# Fitting a nanobody to the helices of a DNA polymerase

The target is a DNA-directed DNA polymerase from a Chloroflexota bacterium, possibly just one domain of it.

Target sequence: MAGRQDEVFRLTDHLLPRPDAEAWRVLSGLLEREQPTTIAYRLARHLSLVLDVKARQERGETLSEVQSQLREHAFVVQKAYDAAANVSADRLERGLRTLLAYEWEVKSGQIEAAPGLEAALAKL

Starting nanobody: QVQLVESGGGLVQPRGSLRLSCAASGFTIDLYETSWYRQAPGKEREMVSTISPLGGSTNYSDSVKGRFTISRDNAKNTVYLHMNSLKPEDTAVYYCNAKLFVSNPWGQGTQVTVSS

Predicted complex (target, then binder):
Amino acid sequence: MAGRQDEVFRLTDHLLPRPDAEAWRVLSGLLEREQPTTIAYRLARHLSLVLDVKARQERGETLSEVQSQLREHAFVVQKAYDAAANVSADRLERGLRTLLAYEWEVKSGQIEAAPGLEAALAKL
Amino acid sequence: QVQLVESGGGLVQPRGSLRLSCAASGFTIDLYETSWYRQAPGKEREMVSTISPLGGSTNYSDSVKGRFTISRDNAKNTVYLHMNSLKPEDTAVYYCNAKLFVSNPWGQGTQVTVSS
């Protein structure tokens, strides 16, 4: 598995339901190798996938059924499927809204990308 | 199941008005970029209007600017296209599209016909 994508999954695991110390260690490592806005995009993409998978899980779809239906790598779907069982849809949507607001604030020049990402993730 | 369903099309006289609806199911439409496209016979599908995630910005093609308005009703999970001052050249099938990172669902379309 590519290390940067695997670290995004690890970051998500340690941000939800609440950020812990490991989340900040993972974020620190990612920031050494990735632009803050790229990290935010990958997190938003993953949270959106977790939301989709959670809805499918609640309808009774199994992991292999979900993997067969989504245009996404099977391992990525598995990570989303596992995460979906442990986090509410409401929490996932709030997280996604926070990341989308962050993207707009950076694009519009309201905040700095790196400290802005740290602040956004602290609010999760 | 992720789905978009358009409605509200029909036959209307020039200078008339219509409101198109794009109802989303299986996902929260406010979280994603949503666009209206249209396709007239023999022409390529073209962008008409876009609303950003969370509604921070809207965009319009030059051909509809000032006449059409995109909006969203989060309680109904629905995006609208308010069409005023309709012209025969607005005749097309209108499609709704959303960008969900991992998929880009389209509706089946709704026909708008503007004729004298």

Numbering runs sequentially along each chain, without an antibody scheme. All structures and binding outcomes here are computer predictions, not measurements.

The nanobody starts out resting on a helical surface. In CDR1, Thr28 hydrogen-bonds to target Glu93, Asp30 forms a salt bridge with target Arg97, and Tyr32 hydrogen-bonds to target Ser48. Binder Leu31 lies against target Glu93, Leu96, Arg97 and Leu100, and CDR2's Pro53 and Leu54 also reach that last leucine. In CDR3, Phe101 covers target Tyr41, Ala44, Arg45 and Ser48, while Val102 meets target Arg45 and Leu49.

Each variant edits the nanobody and is compared with the working design, the best so far.

## CDR1 and its neighbors

Problem: What do Leu31Met and Val102Asp do together?

Solution: The variant comes out far behind in the prediction, with no reliable pose. Both original residues touch target leucines, which a flexible methionine or charged aspartate may suit less well.

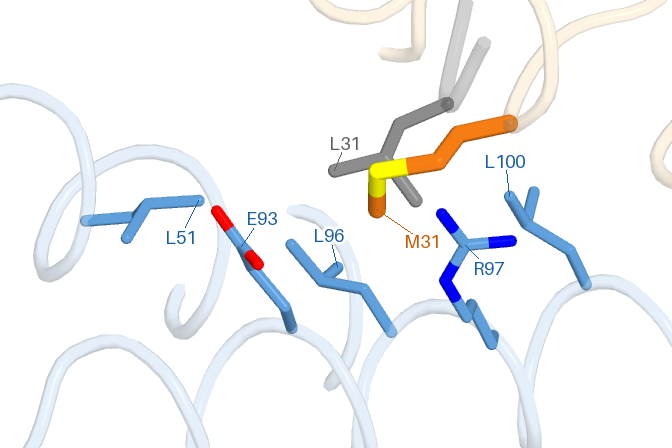
Leu31Met near target Leu96, Arg97 and Leu100, with the old side chain gray, the new orange and target residues blue. These views use one predicted model apiece and draw its polar contacts as dashes; the text goes by what most predictions agree on, which may be fewer bonds.

Problem: How about Tyr32Ser with Pro53Tyr?

Solution: Predicted binding is about level, so the working design stays. Ser32 gives up the hydrogen bond to target Ser48, while Tyr53 still touches target Leu100 and bonds to target Glu103. Loss and gain may cancel.

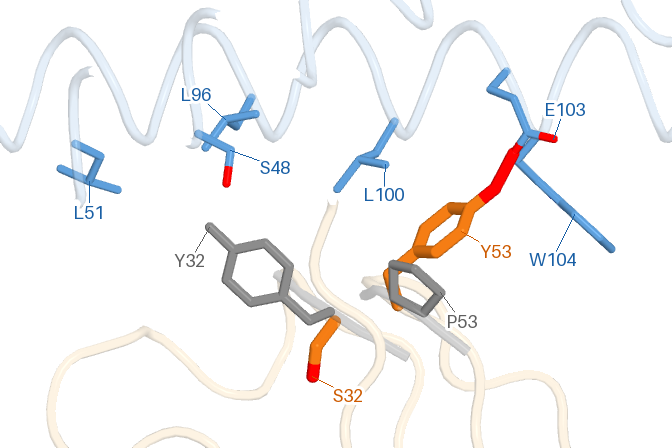
Pro53Tyr and Tyr32Ser near target Ser48, Leu100 and Glu103.

Problem: What follows from Ile29Leu, Ser57Pro and Phe101Gly?

Solution: This is a poorer predicted binder. Position 29 stays off the target and Pro57 reaches target Trp104, but Gly101 loses all of the ring's contacts, the likeliest cost.

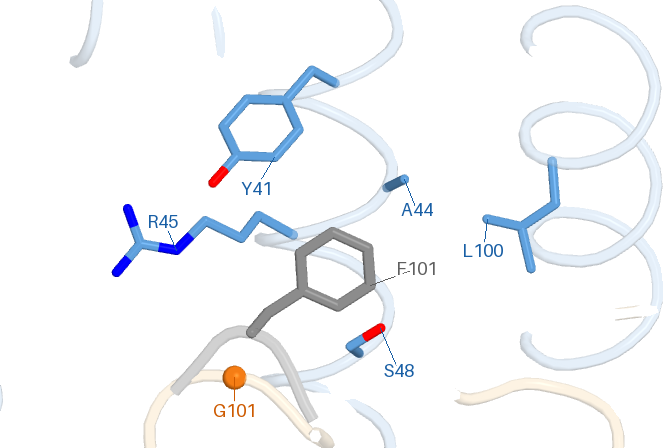
Phe101Gly beside target Tyr41, Ala44, Arg45 and Ser48.

Problem: How do Asp30Asn and Leu31Arg fare?

Solution: They are expected to reduce affinity sharply, and the pose is uncertain. Asn30 lacks the charge that pairs with target Arg97, and Arg31 could repel that same residue.

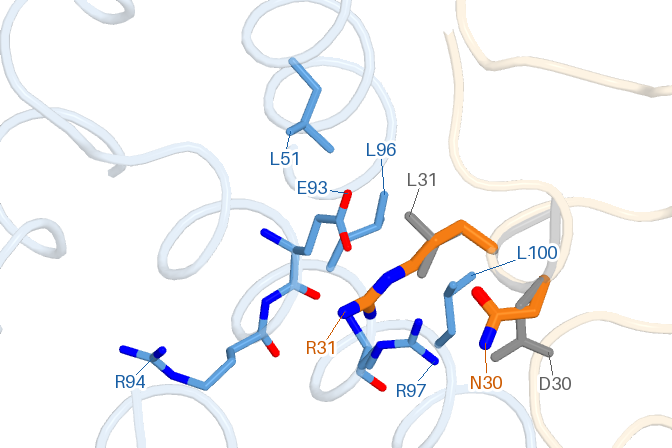
Leu31Arg and Asp30Asn, laid onto the earlier pose, near target Glu93 and Arg97.

## CDR2 and position 101

Problem: What happens with Pro53Asn, Ser57Pro and Phe101Trp?

Solution: The variant comes out ahead in the prediction and becomes the working design. Asn53 trades contact with target Leu100 for hydrogen bonding to target Trp104, where binder Pro57, Ser52 and Leu54 now also gather. Trp101 covers the same residues as phenylalanine, and binder Ser103 bonds to target Asp52. The grip on Trp104 plausibly helps, though no edit is isolated.

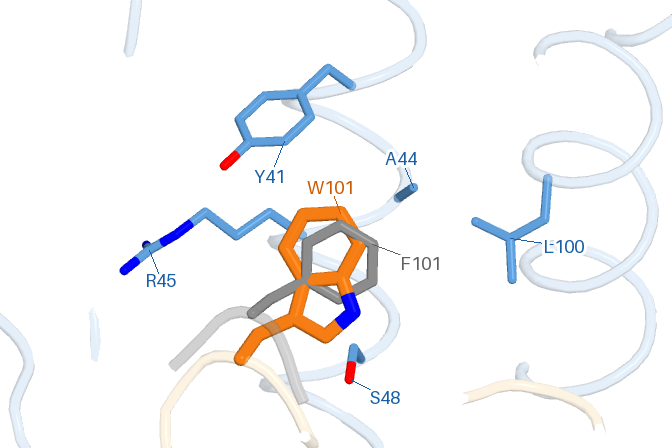
Phe101Trp beside target Tyr41, Ala44, Arg45 and Ser48.

Problem: What about Ile29Leu with Trp101Phe?

Solution: The result is a better predicted binder, and both edits carry forward. Leu29 stays off the target and Phe101 keeps the same partners, while binder Ser103 loses its hydrogen bond. The contacts do not explain the gain.

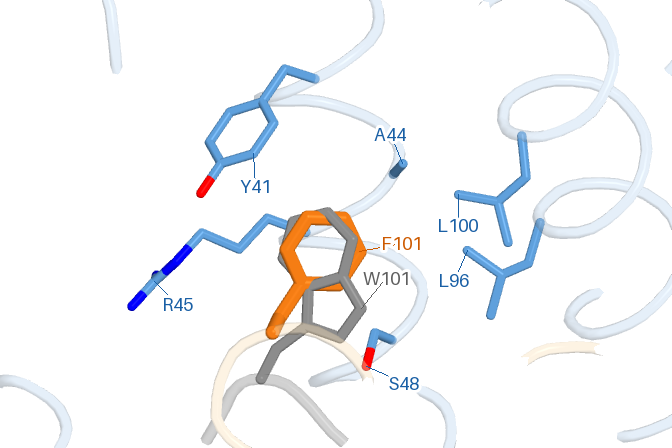
Trp101Phe beside target Tyr41, Ala44, Arg45 and Ser48.

Problem: Where do Asp30Arg, Leu31Val and Asn53Ser lead?

Solution: Predicted binding falls steeply, without a dependable pose. Arg30 would face target Arg97 with a like charge, and the shorter Val31 and Ser53 may fall short of their partners.

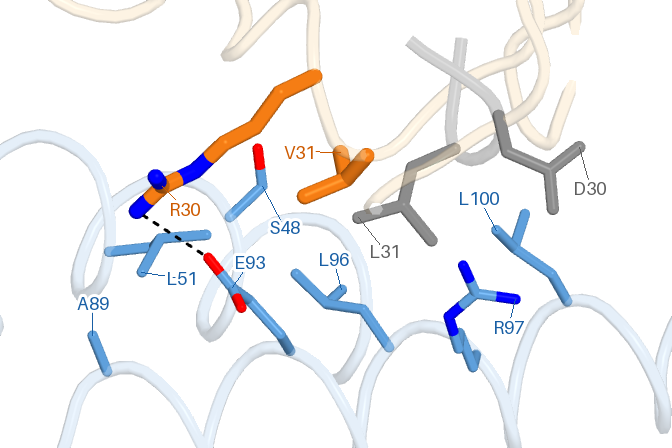
Leu31Val and Asp30Arg near target Glu93, Leu96, Arg97 and Leu100.

Problem: What is the effect of Pro57Gln and Phe101Pro?

Solution: A large drop in affinity is expected, and no clear pose emerges. Glutamine replaces the ring against target Trp104, while Pro101 offers little surface and may distort CDR3.

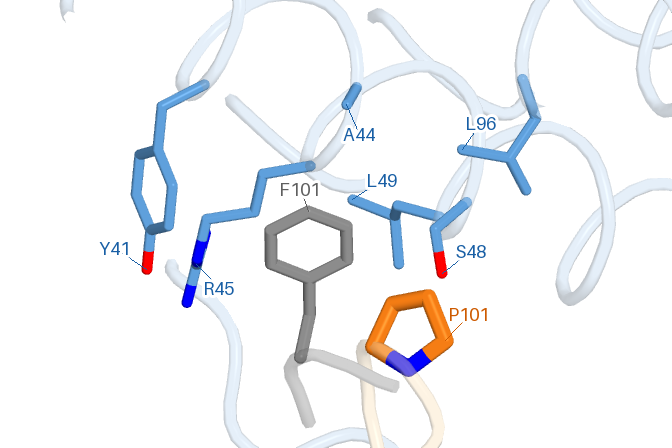
Phe101Pro, laid onto the earlier pose, near target Tyr41 and Arg45.

Problem: How do Pro57Lys, Leu100Ala and Phe101Asn compare?

Solution: They land far behind in the prediction, with placement unresolved. The edits remove nonpolar surface facing target Trp104, Ser48 and Tyr41, and any of them could be responsible.

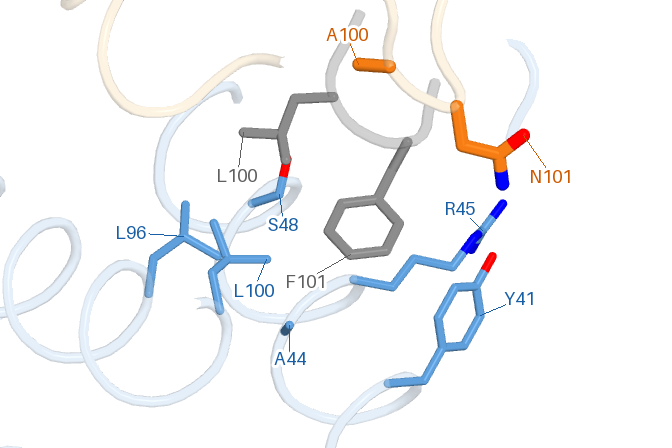
Phe101Asn and Leu100Ala, laid onto the earlier pose, near target Tyr41, Arg45 and Ser48.

## Across the three loops

Problem: What comes of Leu31Arg, Asn53Val and Leu100Asn?

Solution: This is a much poorer predicted binder, lacking a trustworthy pose. Arg31 brings charge to a largely nonpolar patch, Val53's side chain cannot hydrogen-bond to target Trp104, and Asn100 alters the contact with target Ser48.

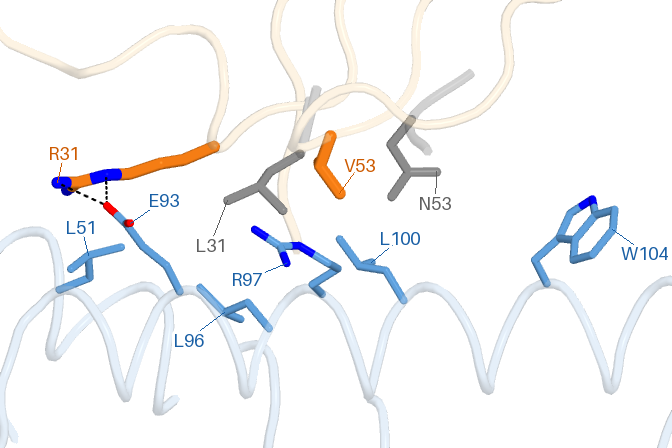
Leu31Arg and Asn53Val near target Arg97, Leu100 and Trp104.

Problem: What do Gly55Ser and Leu100Lys bring?

Solution: They are expected to enhance affinity, and both join the working design. Binder position 100, previously against target Ser48, now forms a salt bridge with target Asp52. Ser55 makes no lasting contact, so the charge pair is the likelier cause.

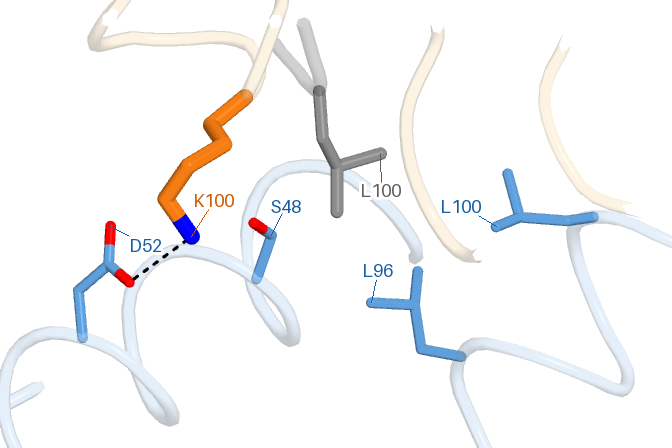
Leu100Lys near target Ser48 and Asp52.

Problem: What happens with Leu31Trp and Phe101Gln?

Solution: The prediction puts them far behind and settles on no pose. Tryptophan may crowd target Leu96 and Leu100, while glutamine removes the aromatic face beside target Tyr41.

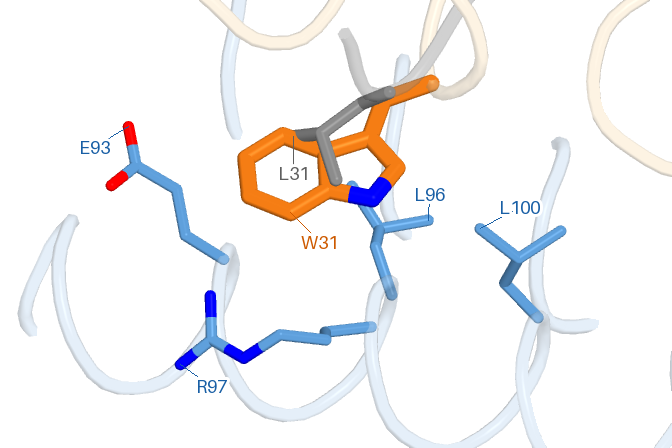
Leu31Trp against target Glu93, Leu96, Arg97 and Leu100.

Problem: How about Phe101Arg with Ser103Val?

Solution: Expected affinity drops heavily, and the pose is doubtful. Ser103 only grazes target Asp52, so suspicion falls on Arg101, a positive charge beside target Arg45.

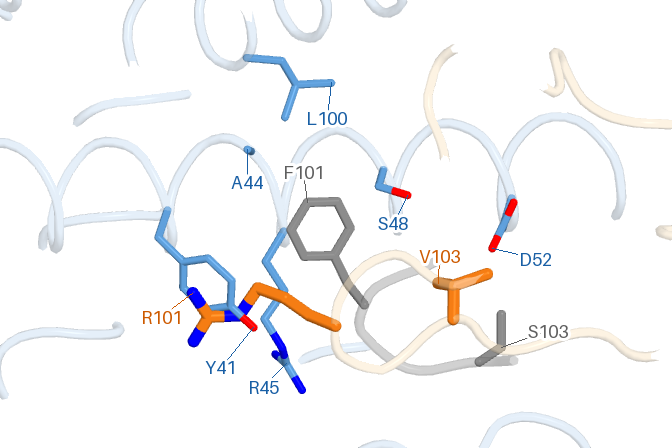
Phe101Arg and Ser103Val, laid onto the earlier pose, near target Arg45 and Asp52.

Problem: What do Ser52Ile and Asn53Leu change?

Solution: They give a far poorer predicted binder that cannot be placed reliably. Both positions meet target Trp104, where isoleucine may be too bulky and leucine lacks asparagine's hydrogen-bonding amide.

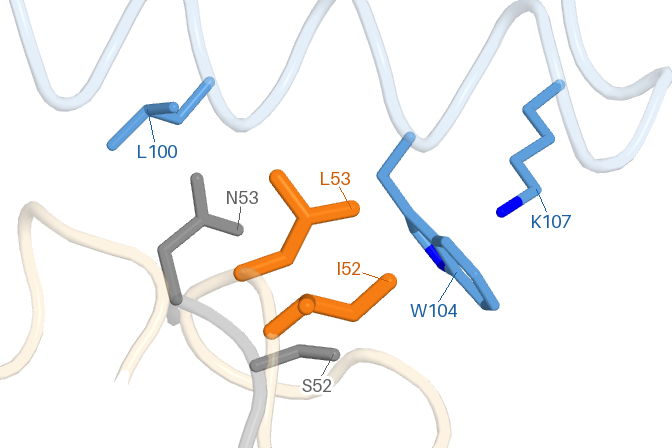
Asn53Leu and Ser52Ile around target Trp104.

## CDR3 and its surroundings

Problem: How do Leu54Glu and Phe101Leu fare?

Solution: The variant trails badly in the prediction. The pose shifts, and Glu54 pairs with target Arg97 instead of covering target Leu100, Ala101 and Trp104. Binder Ser52 and Asn53 release Trp104 too, and Leu101 misses target Tyr41. The new salt bridge apparently cannot repay those losses.

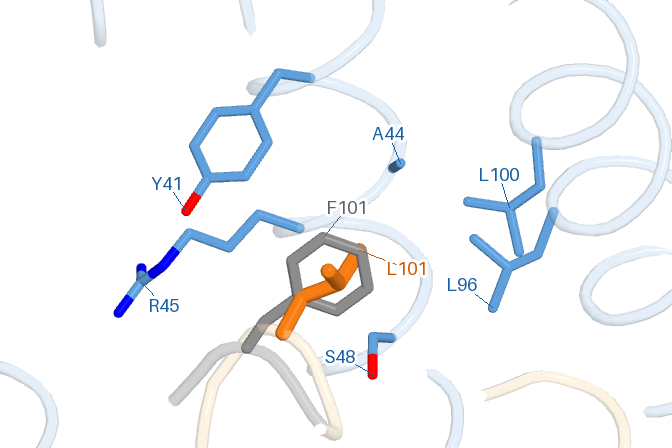
Phe101Leu beside target Tyr41, Ala44, Arg45 and Ser48.

Problem: What follows from Pro57Thr and Val102Ile?

Solution: The pair is expected to reduce affinity. Ile102 adds target Leu49 to its contact with Arg45, but Thr57 leaves target Trp104, as do binder Ser52 and Asn53. Proline may help hold CDR2 in shape.

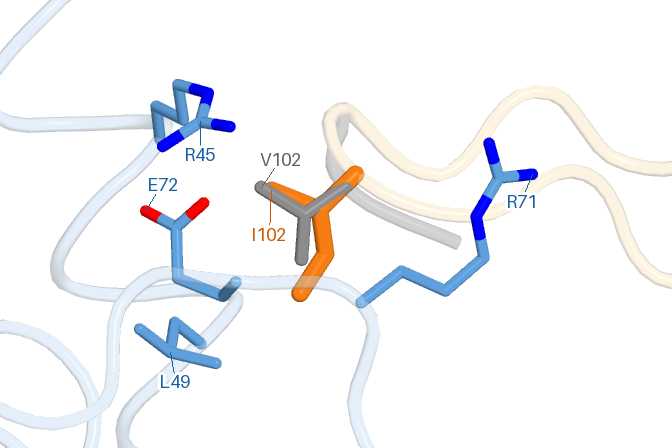
Val102Ile near target Arg45 and Leu49.

Problem: What is the effect of Lys100Asp and Phe101Leu?

Solution: Predicted binding is much weaker. Asp100 loses the salt bridge and may be repelled by target Asp52, while Leu101 only brushes target Ser48, leaving the ring's patch mostly bare.

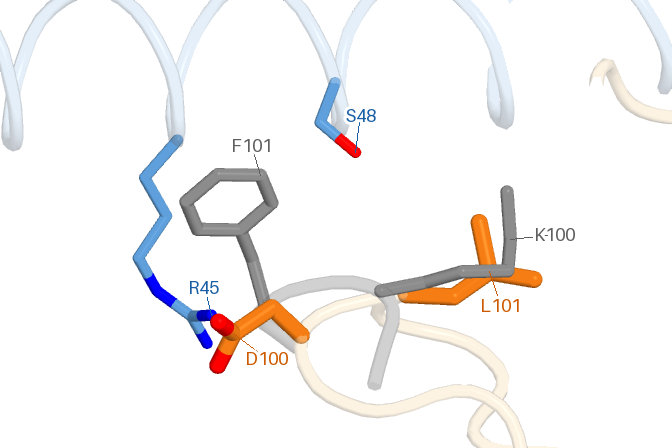
Phe101Leu and Lys100Asp near target Arg45 and Ser48, with the old binder laid onto the new pose.

Problem: Where do Lys100Val and Val102Asp lead?

Solution: This variant comes out far behind in the prediction. It adopts a different pose, with Val100 losing target Asp52 and Asp102 leaving target Arg45 to pair with Arg97. That bridge seems a poor substitute for the earlier fit.

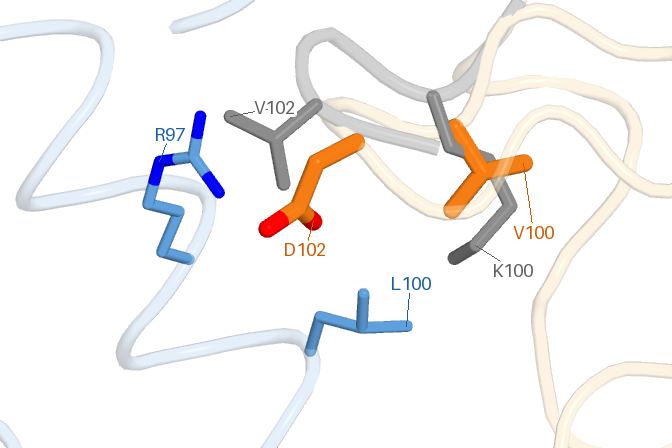
Val102Asp and Lys100Val near target Arg97 and Leu100, with the old binder laid onto the new pose.

## The whole interface

The best design carries Ile29Leu, Pro53Asn, Gly55Ser, Ser57Pro and Leu100Lys. It is a far better predicted binder than the start, with a confidently modelled interface.

Final nanobody: QVQLVESGGGLVQPRGSLRLSCAASGFTLDLYETSWYRQAPGKEREMVSTISNLSGPTNYSDSVKGRFTISRDNAKNTVYLHMNSLKPEDTAVYYCNAKKFVSNPWGQGTQVTVSS

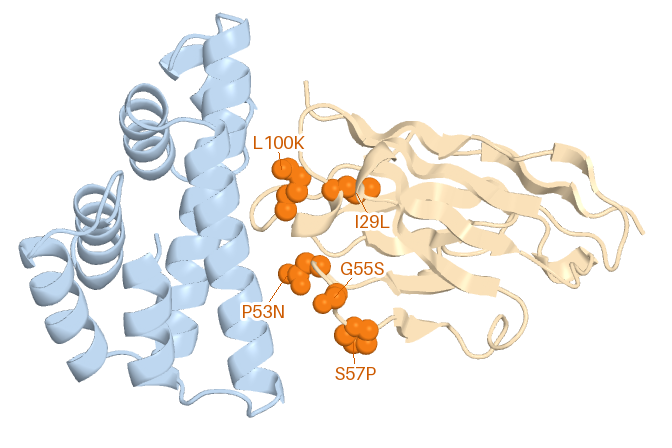
The final complex, with the target pale blue, the binder pale orange and side chains that differ from the start as orange spheres.

Because edits always came in groups, preferences at single positions are inferences. In CDR1, the predictions favor leucine at 31 against target Leu96 and Leu100, with acidic Asp30 facing target Arg97. In CDR2, they favor surrounding target Trp104 with small Ser52, hydrogen-bonding Asn53, nonpolar Leu54 and rigid Pro57. In CDR3, they favor positive Lys100 opposite target Asp52, an aromatic ring at 101 over target Tyr41 through Ser48, and a nonpolar residue at 102 by target Arg45.

They disfavor replacing Leu31, removing the ring at 101, placing like charges together, and trading nonpolar packing for a salt bridge in a displaced pose.